The target is a bacterial glyoxalase. The site bound here spans two helices, a strand and the loops around them, and mixes hydrophobic patches with charged side chains.

Target sequence: MVSRMAIVALDHVQVSITPGGEDAARRFYGEVLGMPEVPKPATLAGRGGVWFACGAQQLHCGVEDQVAPSRRHPALRTDDLEALRARLTAAGFPIRTDAELPGYRRFYTEDPFGNRLECIEKIEDPEPS

The starting design is a 90-residue minibinder: MDLLERVVSRSFGSAEEFVRKLFSLLRSPAGADVAASIEREFVQDVFDKAAASKSEEELKELARKYPYVLYASYERLEYSARKRAEAARQ

Computed backbone of the complex, before any changes:
Amino acid sequence: MVSRMAIVALDHVQVSITPGGEDAARRFYGEVLGMPEVPKPATLAGRGGVWFACGAQQLHCGVEDQVAPSRRHPALRTDDLEALRARLTAAGFPIRTDAELPGYRRFYTEDPFGNRLECIEKIEDPEPS
Amino acid sequence: MDLLERVVSRSFGSAEEFVRKLFSLLRSPAGADVAASIEREFVQDVFDKAAASKSEEELKELARKYPYVLYASYERLEYSARKRAEAARQ
Repeated sequence: MVSRMAIVALDHVQVSITPGGEDAARRFYGEVLGMPEVPKPATLAGRGGVWFACGAQQLHCGVEDQVAPSRRHPALRTDDLEALRARLTAAGFPIRTDAELPGYRRFYTEDPFGNRLECIEKIEDPEPS
Repeated sequence: MDLLERVVSRSFGSAEEFVRKLFSLLRSPAGADVAASIEREFVQDVFDKAAASKSEEELKELARKYPYVLYASYERLEYSARKRAEAARQ
């Protein structure tokens, strides 16, 4: 018996931010979404960008000259989707719906750079009808 | 303190200072550079409205609706302006 899985977990995801956008990313991911900043390794300190904790994983904002539109996105788990919806709406961000994903409630939004984000809450205790 | 003030207060002395500097950058060559680099989506709609604002008062009203996007736009514009200044010295 020698079997090992090739991939064992999601470690982190990266989204693109524009040059000089680290403070805007901190205001959005850190303050609006409540994701604590984590320090980058010293060997990468000169590259720009900013990293955030996301549960046991991380979200990395990497600098690119352009942020192209795409349907690609991370899905970010929240334990209170309606409070998050209200916070995003008050901050001027769009709330967009899509087809139902059974077992979840969700919506899409964009960050200040135009990255598509899915915000999702798991339905843990459905009421019997 | 309103949301625009909270968003900009660590980097600017007031919302009026932020809006004044943003208004100026939107009309500089950096404004055209940044406009050409944006795709047509939510961020572009907000940026285009900001660039079309006729006065600082009009821009301030827009910034109250979209303080995070316009703060990010400011940083992008400021970076572009810095790069232009660096290139002009060479």

On one side of the site, target Asp23, Ala24, Arg27 and Glu31 line a helix. Nearby are target Ala91, Phe93 and Pro94, the target stretch from Glu110 to Gly114, and a target loop running from Gln66 to Pro69. Below, residues belong to the binder unless they are marked as the target's.

Nothing here is measured: the structures are predicted, and each change in binding reflects how a prediction model rates that mutant's interface. Every mutant is built on the running best, initially the starting design, and compared with it.

## Mutant 1: Phe42 to Trp, Ala52 to Gly

Phe42, on a helix, rests against target Phe93, Pro94 and Glu110. Ala52, further along, has no steady contact with the target. Predicted affinity increases greatly, and both replacements are carried forward.

Trp42 keeps the same partners and Gly52 stays out of contact, while Glu39 now reaches target Gln66 and Ala68. The larger ring might cover the patch better, or glycine might let the helix settle differently, but neither can be credited alone.

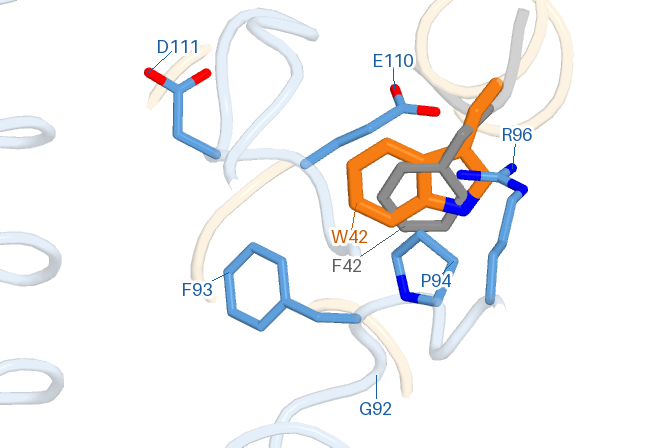
Phe42 to Trp, with the old side chain gray, the new one orange, and target residues including Phe93, Pro94 and Glu110 blue. The close-ups each come from a single predicted structure, whose polar contacts are dashed; the discussion ignores those that don't recur across predictions.

## Mutant 2: Leu3 to Trp, Arg76 to Thr

Leu3, in the first helix, touches target Ala91, and Arg76, in the C-terminal helix, lies against target Thr18. Computed binding goes down sharply.

Trp3 spreads over target Arg87, Ala90 and Ala91 and hydrogen-bonds to the target's Ala90 backbone. Thr76 hydrogen-bonds to target Thr18, while Glu39 loses target Ala68. The bulky tryptophan may disturb the overall fit, although the added contacts give little hint of trouble.

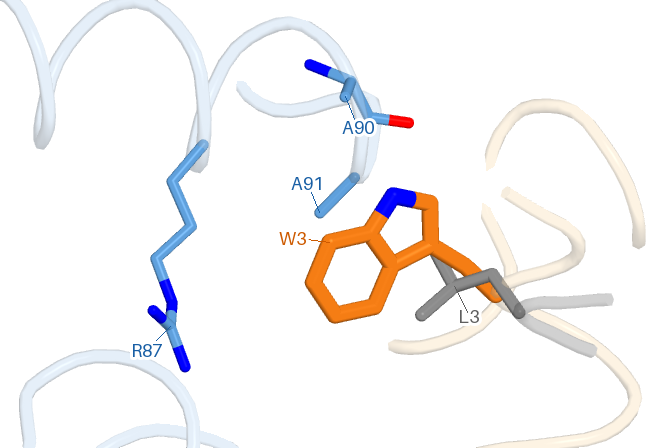
Leu3 to Trp beside target Arg87, Ala90 and Ala91.

## Mutant 3: Arg10 to Leu, Ser11 to Gln

In the loop after the first helix, Arg10 forms a salt bridge with target Glu31, close to the like charge of target Arg27. Ser11 hydrogen-bonds to that same target arginine. The mutant is expected to be a much weaker binder.

Leu10 leans on target Arg27 but cannot form a salt bridge, and Gln11 bonds to target Asp23 instead. The original polar pairings probably outweigh any relief from charge repulsion.

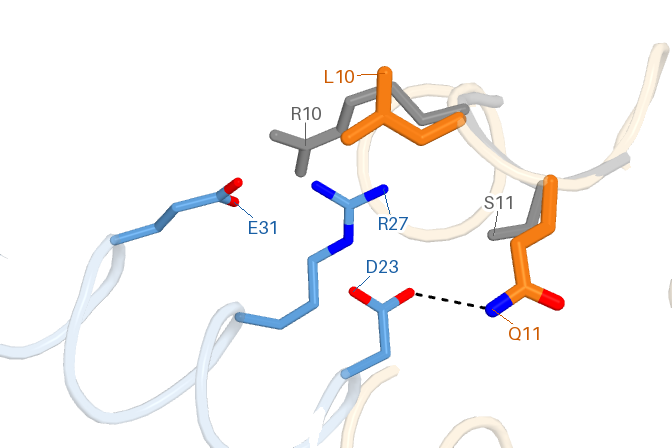
Arg10 to Leu and Ser11 to Gln, with target Asp23, Arg27 and Glu31.

## Mutant 4: Gln44 to Arg, Tyr71 to Phe

Gln44 makes no lasting target contact. Tyr71, in the C-terminal helix, lies across target Asp23, Ala24 and Arg27 and hydrogen-bonds to the last of these. Predicted affinity increases, making this the running best.

Phe71 covers the same residues without the hydrogen bond, suggesting that the ring matters more than the hydroxyl. Arg44 finds no steady partner, though an indirect contribution remains possible.

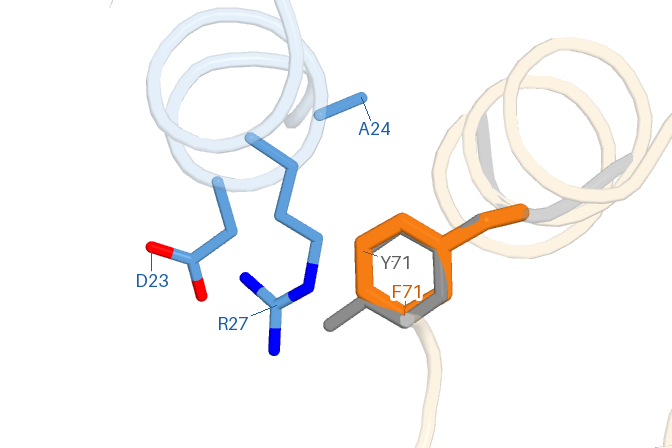
Tyr71 to Phe against target Asp23, Ala24 and Arg27.

## Mutant 5: Trp42 to Asn, Arg76 to Leu

Trp42 covers target Phe93, Pro94 and Glu110, and Arg76 meets target Thr18. The result is a large decrease in predicted affinity.

Asn42 only grazes target Arg96, Leu76 has no steady contact, and the salt bridge from Arg10 to target Glu31 disappears. A small polar amide is probably a poor substitute for a ring on this largely hydrophobic patch, though Leu76 may share the blame.

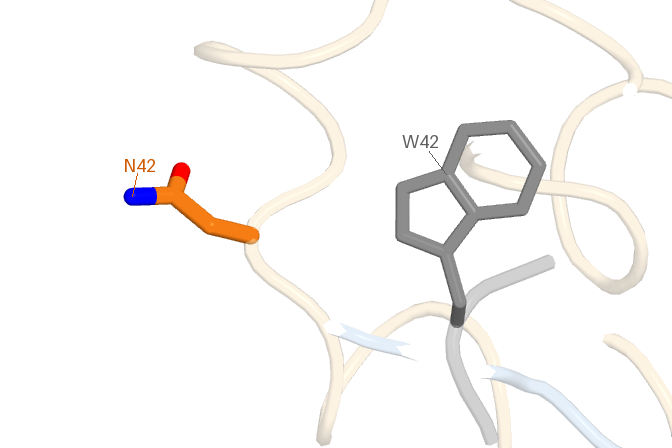
Trp42 to Asn, with the old binder laid onto the new pose and no target residue near enough to draw.

## Mutant 6: Val69 to Ile, Phe71 to Leu

Val69 brushes target Phe93 and Pro112, while Phe71 spans target Asp23, Ala24 and Arg27. Computed binding goes down steeply.

Ile69 makes only glancing contact with target Pro112, and Leu71 no longer reaches target Asp23. Leucine may cover this helix face less well than a flat ring does, but its effect is not separated from that of Ile69.

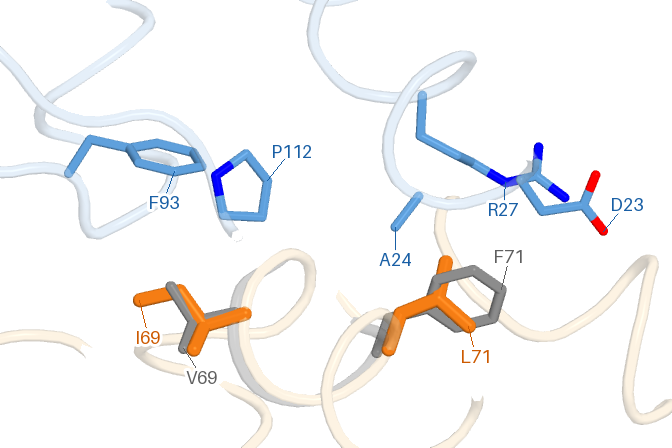
Phe71 to Leu and Val69 to Ile, with target Asp23, Ala24, Arg27, Phe93 and Pro112.

## Mutant 7: Arg76 to Thr, Tyr79 to Val

Arg76 and Tyr79 sit a helical turn apart, touching target Thr18 and Pro19 respectively. Predicted affinity is essentially unchanged, so the running best stands.

Thr76 hydrogen-bonds to target Thr18, and Val79 still meets target Pro19. This edge seems to accept smaller side chains, which points to Trp3 as the likelier problem in mutant 2.

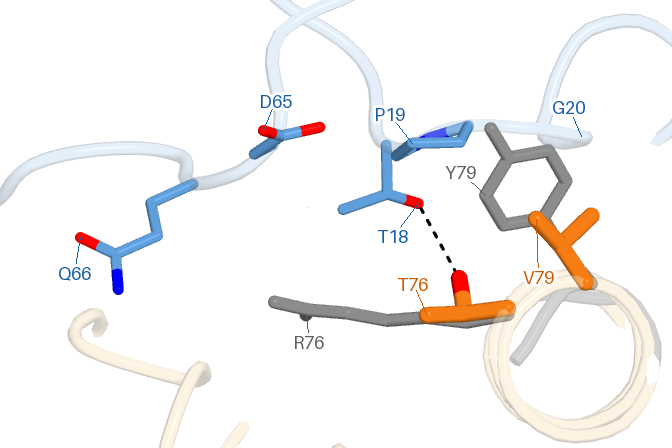
Arg76 to Thr and Tyr79 to Val near target Thr18, Pro19 and Gly20.

## Mutant 8: Phe71 to Leu, Glu75 to Gln

Phe71 lies over target Asp23, Ala24 and Arg27. Glu75 touches target Gly20 and hydrogen-bonds to the backbone of target Ala24, near the negative charge of target Asp23. This pair is expected to give a weaker binder.

Leu71 retains only target Ala24, and Gln75 lacks the backbone bond. Leu3 and Ser11 also lose their contacts with target Ala91 and Arg27. A second decline involving Leu71 strengthens the case for a ring there.

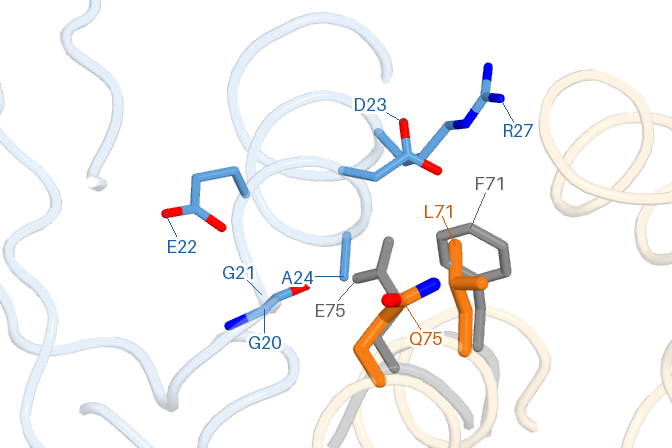
Glu75 to Gln and Phe71 to Leu beside target Gly20, Asp23, Ala24 and Arg27.

## Mutant 9: Val7 to Gln, Glu75 to Lys

Val7, in the first helix, hydrogen-bonds through its backbone to target Arg27. Glu75 contacts target Gly20 and the backbone of target Ala24. Predicted affinity decreases.

Gln7 preserves its backbone bond, but Lys75 merely skims target Pro19 and Gly20. A positive charge near target Asp23 looks attractive, yet lysine's side chain cannot accept a hydrogen bond from a backbone NH, which may explain part of the loss.

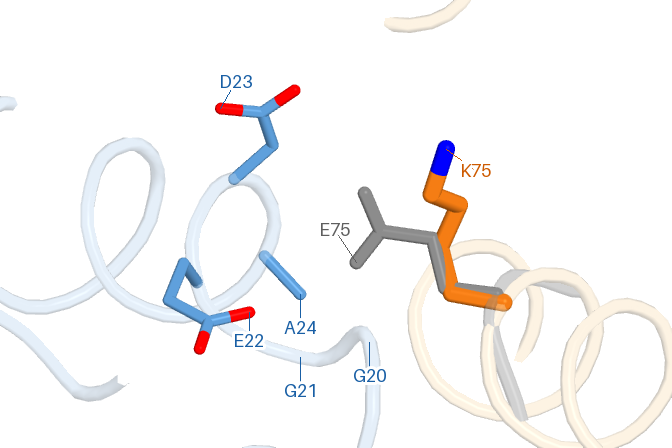
Glu75 to Lys alongside target Gly20 through Ala24.

## Mutant 10: Glu39 to Leu, Tyr68 to Ala

Glu39, in a loop, lies along target Gln66, Ala68 and Pro69. Tyr68, early in the C-terminal helix, nestles among target Arg27, Val32, Ala91 and Phe93. Computed binding goes down by a wide margin.

The binder cannot be placed reliably, so there are no new contacts to interpret. Removing a ring that bridges two parts of the site is a plausible cause, although Leu39 could contribute.

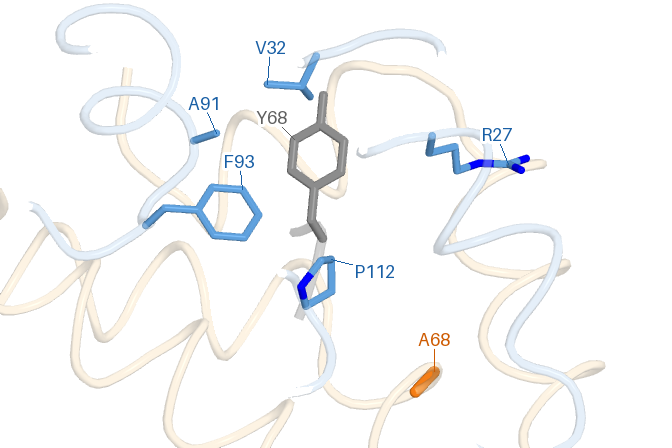
Tyr68 to Ala, with the mutant laid onto the earlier pose among target Arg27, Val32, Ala91 and Phe93.

## Mutant 11: Glu39 to Arg, Arg40 to Ser

Glu39 contacts target Gln66, Ala68 and Pro69. Its neighbor Arg40 touches target Val67, Pro69 and Gly114, hydrogen-bonding to that glycine's backbone. Computed binding goes up, and both replacements join the running best.

Arg39 hydrogen-bonds to target Gln66 and stretches along target Val67, Ala68 and Pro69, while Ser40 bonds to target Glu110. Val69 settles against target Pro112 as Val43 leaves target Phe113. The pair may work together, the long side chain covering the target loop and the short one fitting beside the strand.

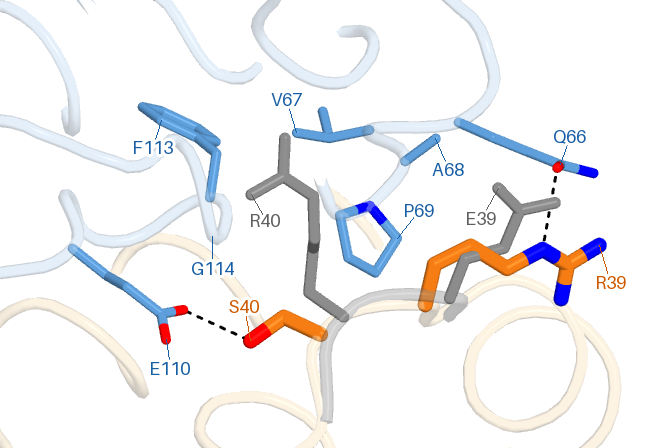
Arg40 to Ser and Glu39 to Arg, with target Gln66 through Pro69, Glu110 and Gly114.

## Mutant 12: Arg39 to Lys, Tyr66 to Phe

Arg39 runs along target Gln66 through Pro69, and Tyr66, in another loop, rests on target Gly92. Predicted affinity holds about level, and neither replacement is kept.

Lys39 touches only target Pro69, while Phe66 stays on target Gly92. Apparently neither the arginine's hydrogen bond nor the tyrosine's hydroxyl is essential.

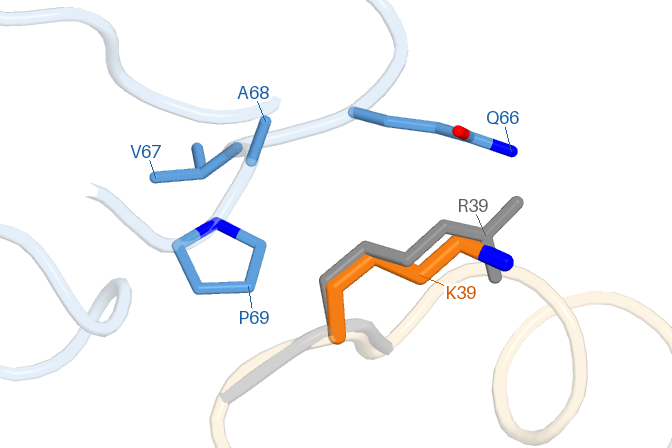
Arg39 to Lys beside target Gln66, Val67, Ala68 and Pro69.

## Mutant 13: Lys65 to Arg, Tyr79 to Ile

Lys65, on a helix, is just within reach of target Ala91 and Gly92, and Tyr79 sits on target Pro19. Computed binding hardly moves, leaving the running best in place.

Arg65 remains peripheral, and Ile79 keeps the proline contact, again suggesting that a branched hydrophobic residue suffices. Glu75 loses its bond to target Ala24 without evident cost, so that bond alone is unlikely to explain mutant 9.

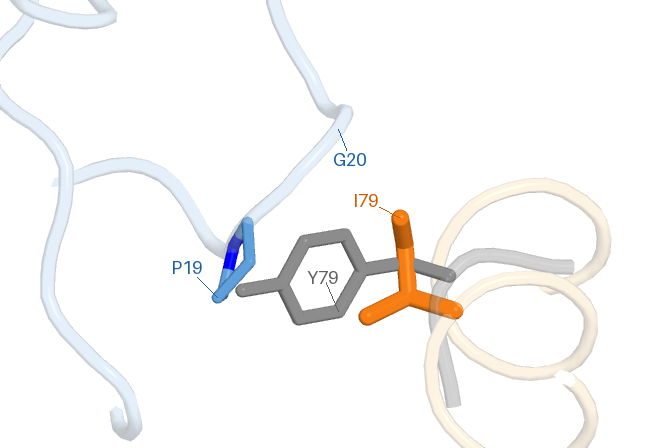
Tyr79 to Ile next to target Pro19 and Gly20.

## Mutant 14: Ser40 to Glu, Glu75 to Lys

Ser40 hydrogen-bonds to target Glu110, while Glu75 meets target Gly20, Asp23 and the Ala24 backbone. A far weaker binder is expected from these replacements.

The binder adopts a different pose, with Glu40 grazing target Arg87 and Lys75 lacking a steady partner. In the old pose, Glu40 would probably be repelled by target Glu110. Lys75 has also now appeared in two mutants with lower predicted affinity.

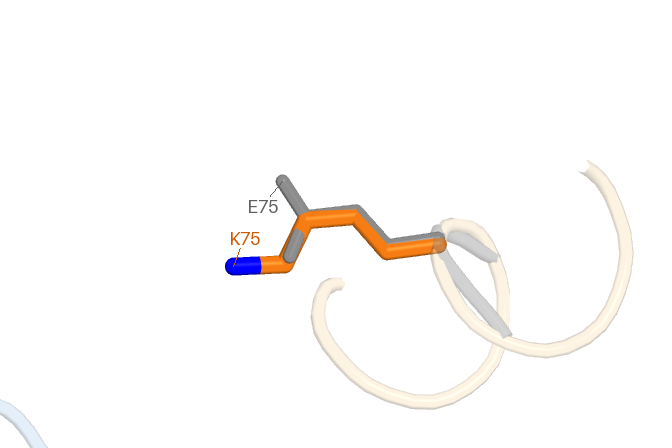
Glu75 to Lys, with the old binder overlaid on the new pose and no target residue close enough to show.

## Mutant 15: Trp42 to Phe, Glu75 to Gln

Trp42 lies on target Phe93, Pro94 and Glu110, and Glu75 sits by target Gly20, Asp23 and Ala24. Predicted affinity stays much the same, and the running best is retained.

Phe42 has the same partners as tryptophan, and this time Gln75 keeps the backbone bond to target Ala24. Either ring seems adequate in this setting, a caution against attributing the gain in mutant 1 to tryptophan alone. Position 75 appears not to need a negative charge.

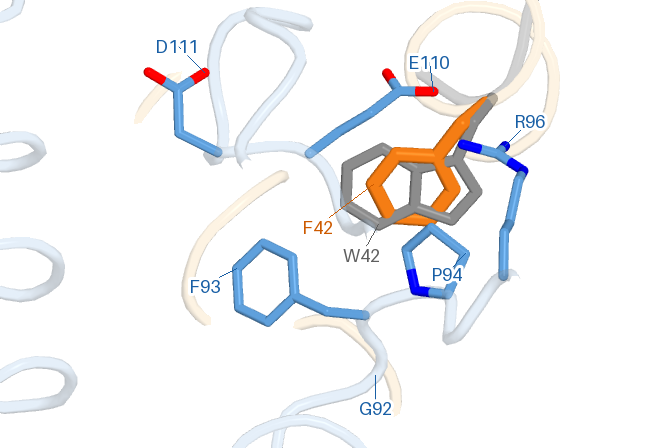
Trp42 to Phe against target Phe93, Pro94 and Glu110.

## Mutant 16: Tyr68 to Ala, Glu75 to Phe

Tyr68 bridges target Arg27, Val32, Ala91 and Phe93, while Glu75 contacts target Gly20, Asp23 and Ala24. Predicted affinity decreases sharply.

The binder's Ala68 reaches only target Pro112. Phe75 touches target Gly20 without a hydrogen bond, and Ser11 lets go of target Arg27. Both mutants lacking Tyr68 fare very poorly, suggesting that it is an anchor, though neither changes it alone.

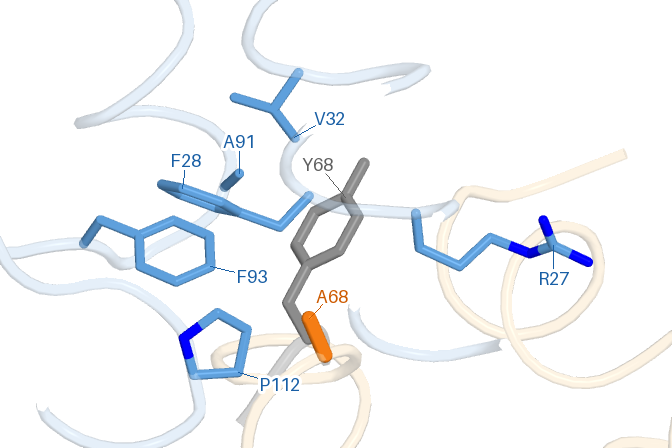
Tyr68 to Ala amid target Arg27, Val32, Ala91, Phe93 and Pro112.

## Mutant 17: Arg39 to Met, Phe71 to Ile

Arg39 follows the target loop from Gln66 to Pro69, and Phe71 covers target Asp23, Ala24 and Arg27. Computed binding goes down.

Met39 still lines that loop, without the hydrogen bond, whereas Ile71 retains only target Arg27. A new salt bridge from Glu75 to target Arg27 does not compensate. Given the results with Leu71, the missing ring is the likelier cause.

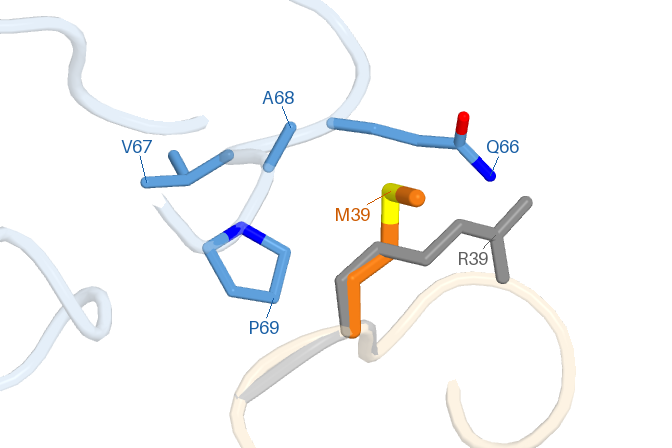
Arg39 to Met along target Gln66 through Pro69.

## Mutant 18: Arg39 to Pro, Ala72 to Val

Arg39 bonds to target Gln66 and lies along target Val67 through Pro69. Ala72, in the C-terminal helix, lightly contacts target Ala24, Pro112 and Phe113. The mutant is expected to bind about equally well and is not carried forward.

Pro39 keeps target Val67 and Pro69, and Val72 fits against target Pro112 and Phe113. Both replacements may be harmless, or better packing at 72 may offset a loss at 39.

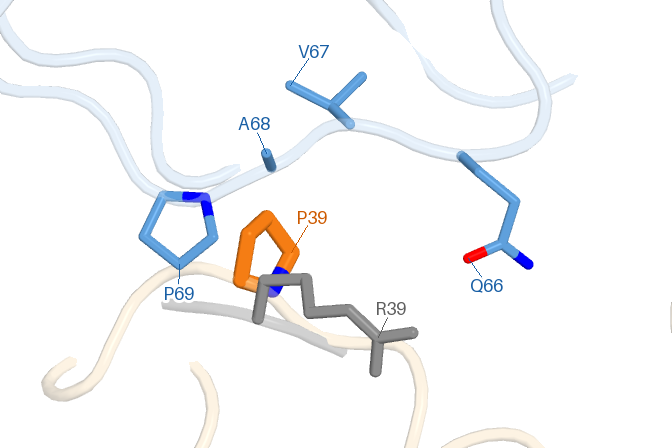
Arg39 to Pro near target Gln66, Val67, Ala68 and Pro69.

## The final design

The overall best is mutant 11, with a confidently modelled interface and a predicted affinity far above that of the starting design. It carries Glu39 to Arg, Arg40 to Ser, Phe42 to Trp, Gln44 to Arg, Ala52 to Gly and Tyr71 to Phe.

Final sequence: MDLLERVVSRSFGSAEEFVRKLFSLLRSPAGADVAASIRSEWVRDVFDKAAGSKSEEELKELARKYPYVLFASYERLEYSARKRAEAARQ

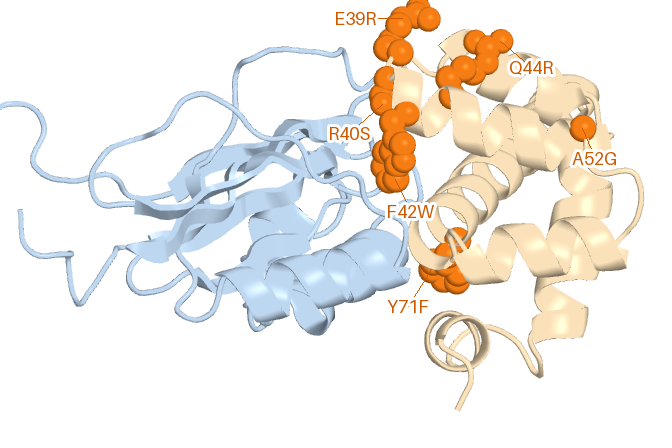
The whole final complex, with the target pale blue, the binder pale orange, and side chains that differ from the start as orange spheres.

## What this target wants

Because the replacements come in pairs, preferences at single positions are inferences. The predictions favor an interface built on three aromatic side chains: Trp or Phe at 42 over target Phe93 and Pro94, Tyr at 68 among target Arg27, Val32, Ala91 and Phe93, and a ring at 71, Phe in the best design, across target Asp23, Ala24 and Arg27.

Around these, they favor Arg10 and Ser11 paired with target Glu31 and Arg27, a small hydrogen-bonding residue at 40 beside target Glu110, and Glu or Gln at 75 near the backbone of target Ala24. Arg39 accompanies Ser40 in the best design, but Lys or Pro appears tolerable there. The edges are more forgiving, accepting Arg at 65, Phe at 66, Thr at 76, and Val or Ile at 79.

The predictions argue against small or aliphatic substitutes for the three rings, a bulky Trp at 3, loss of the polar pairings at 10 and 11, an acid at 40, and Lys at 75. They favor preserving the aromatic core and its polar neighbors over adding contacts at the rim.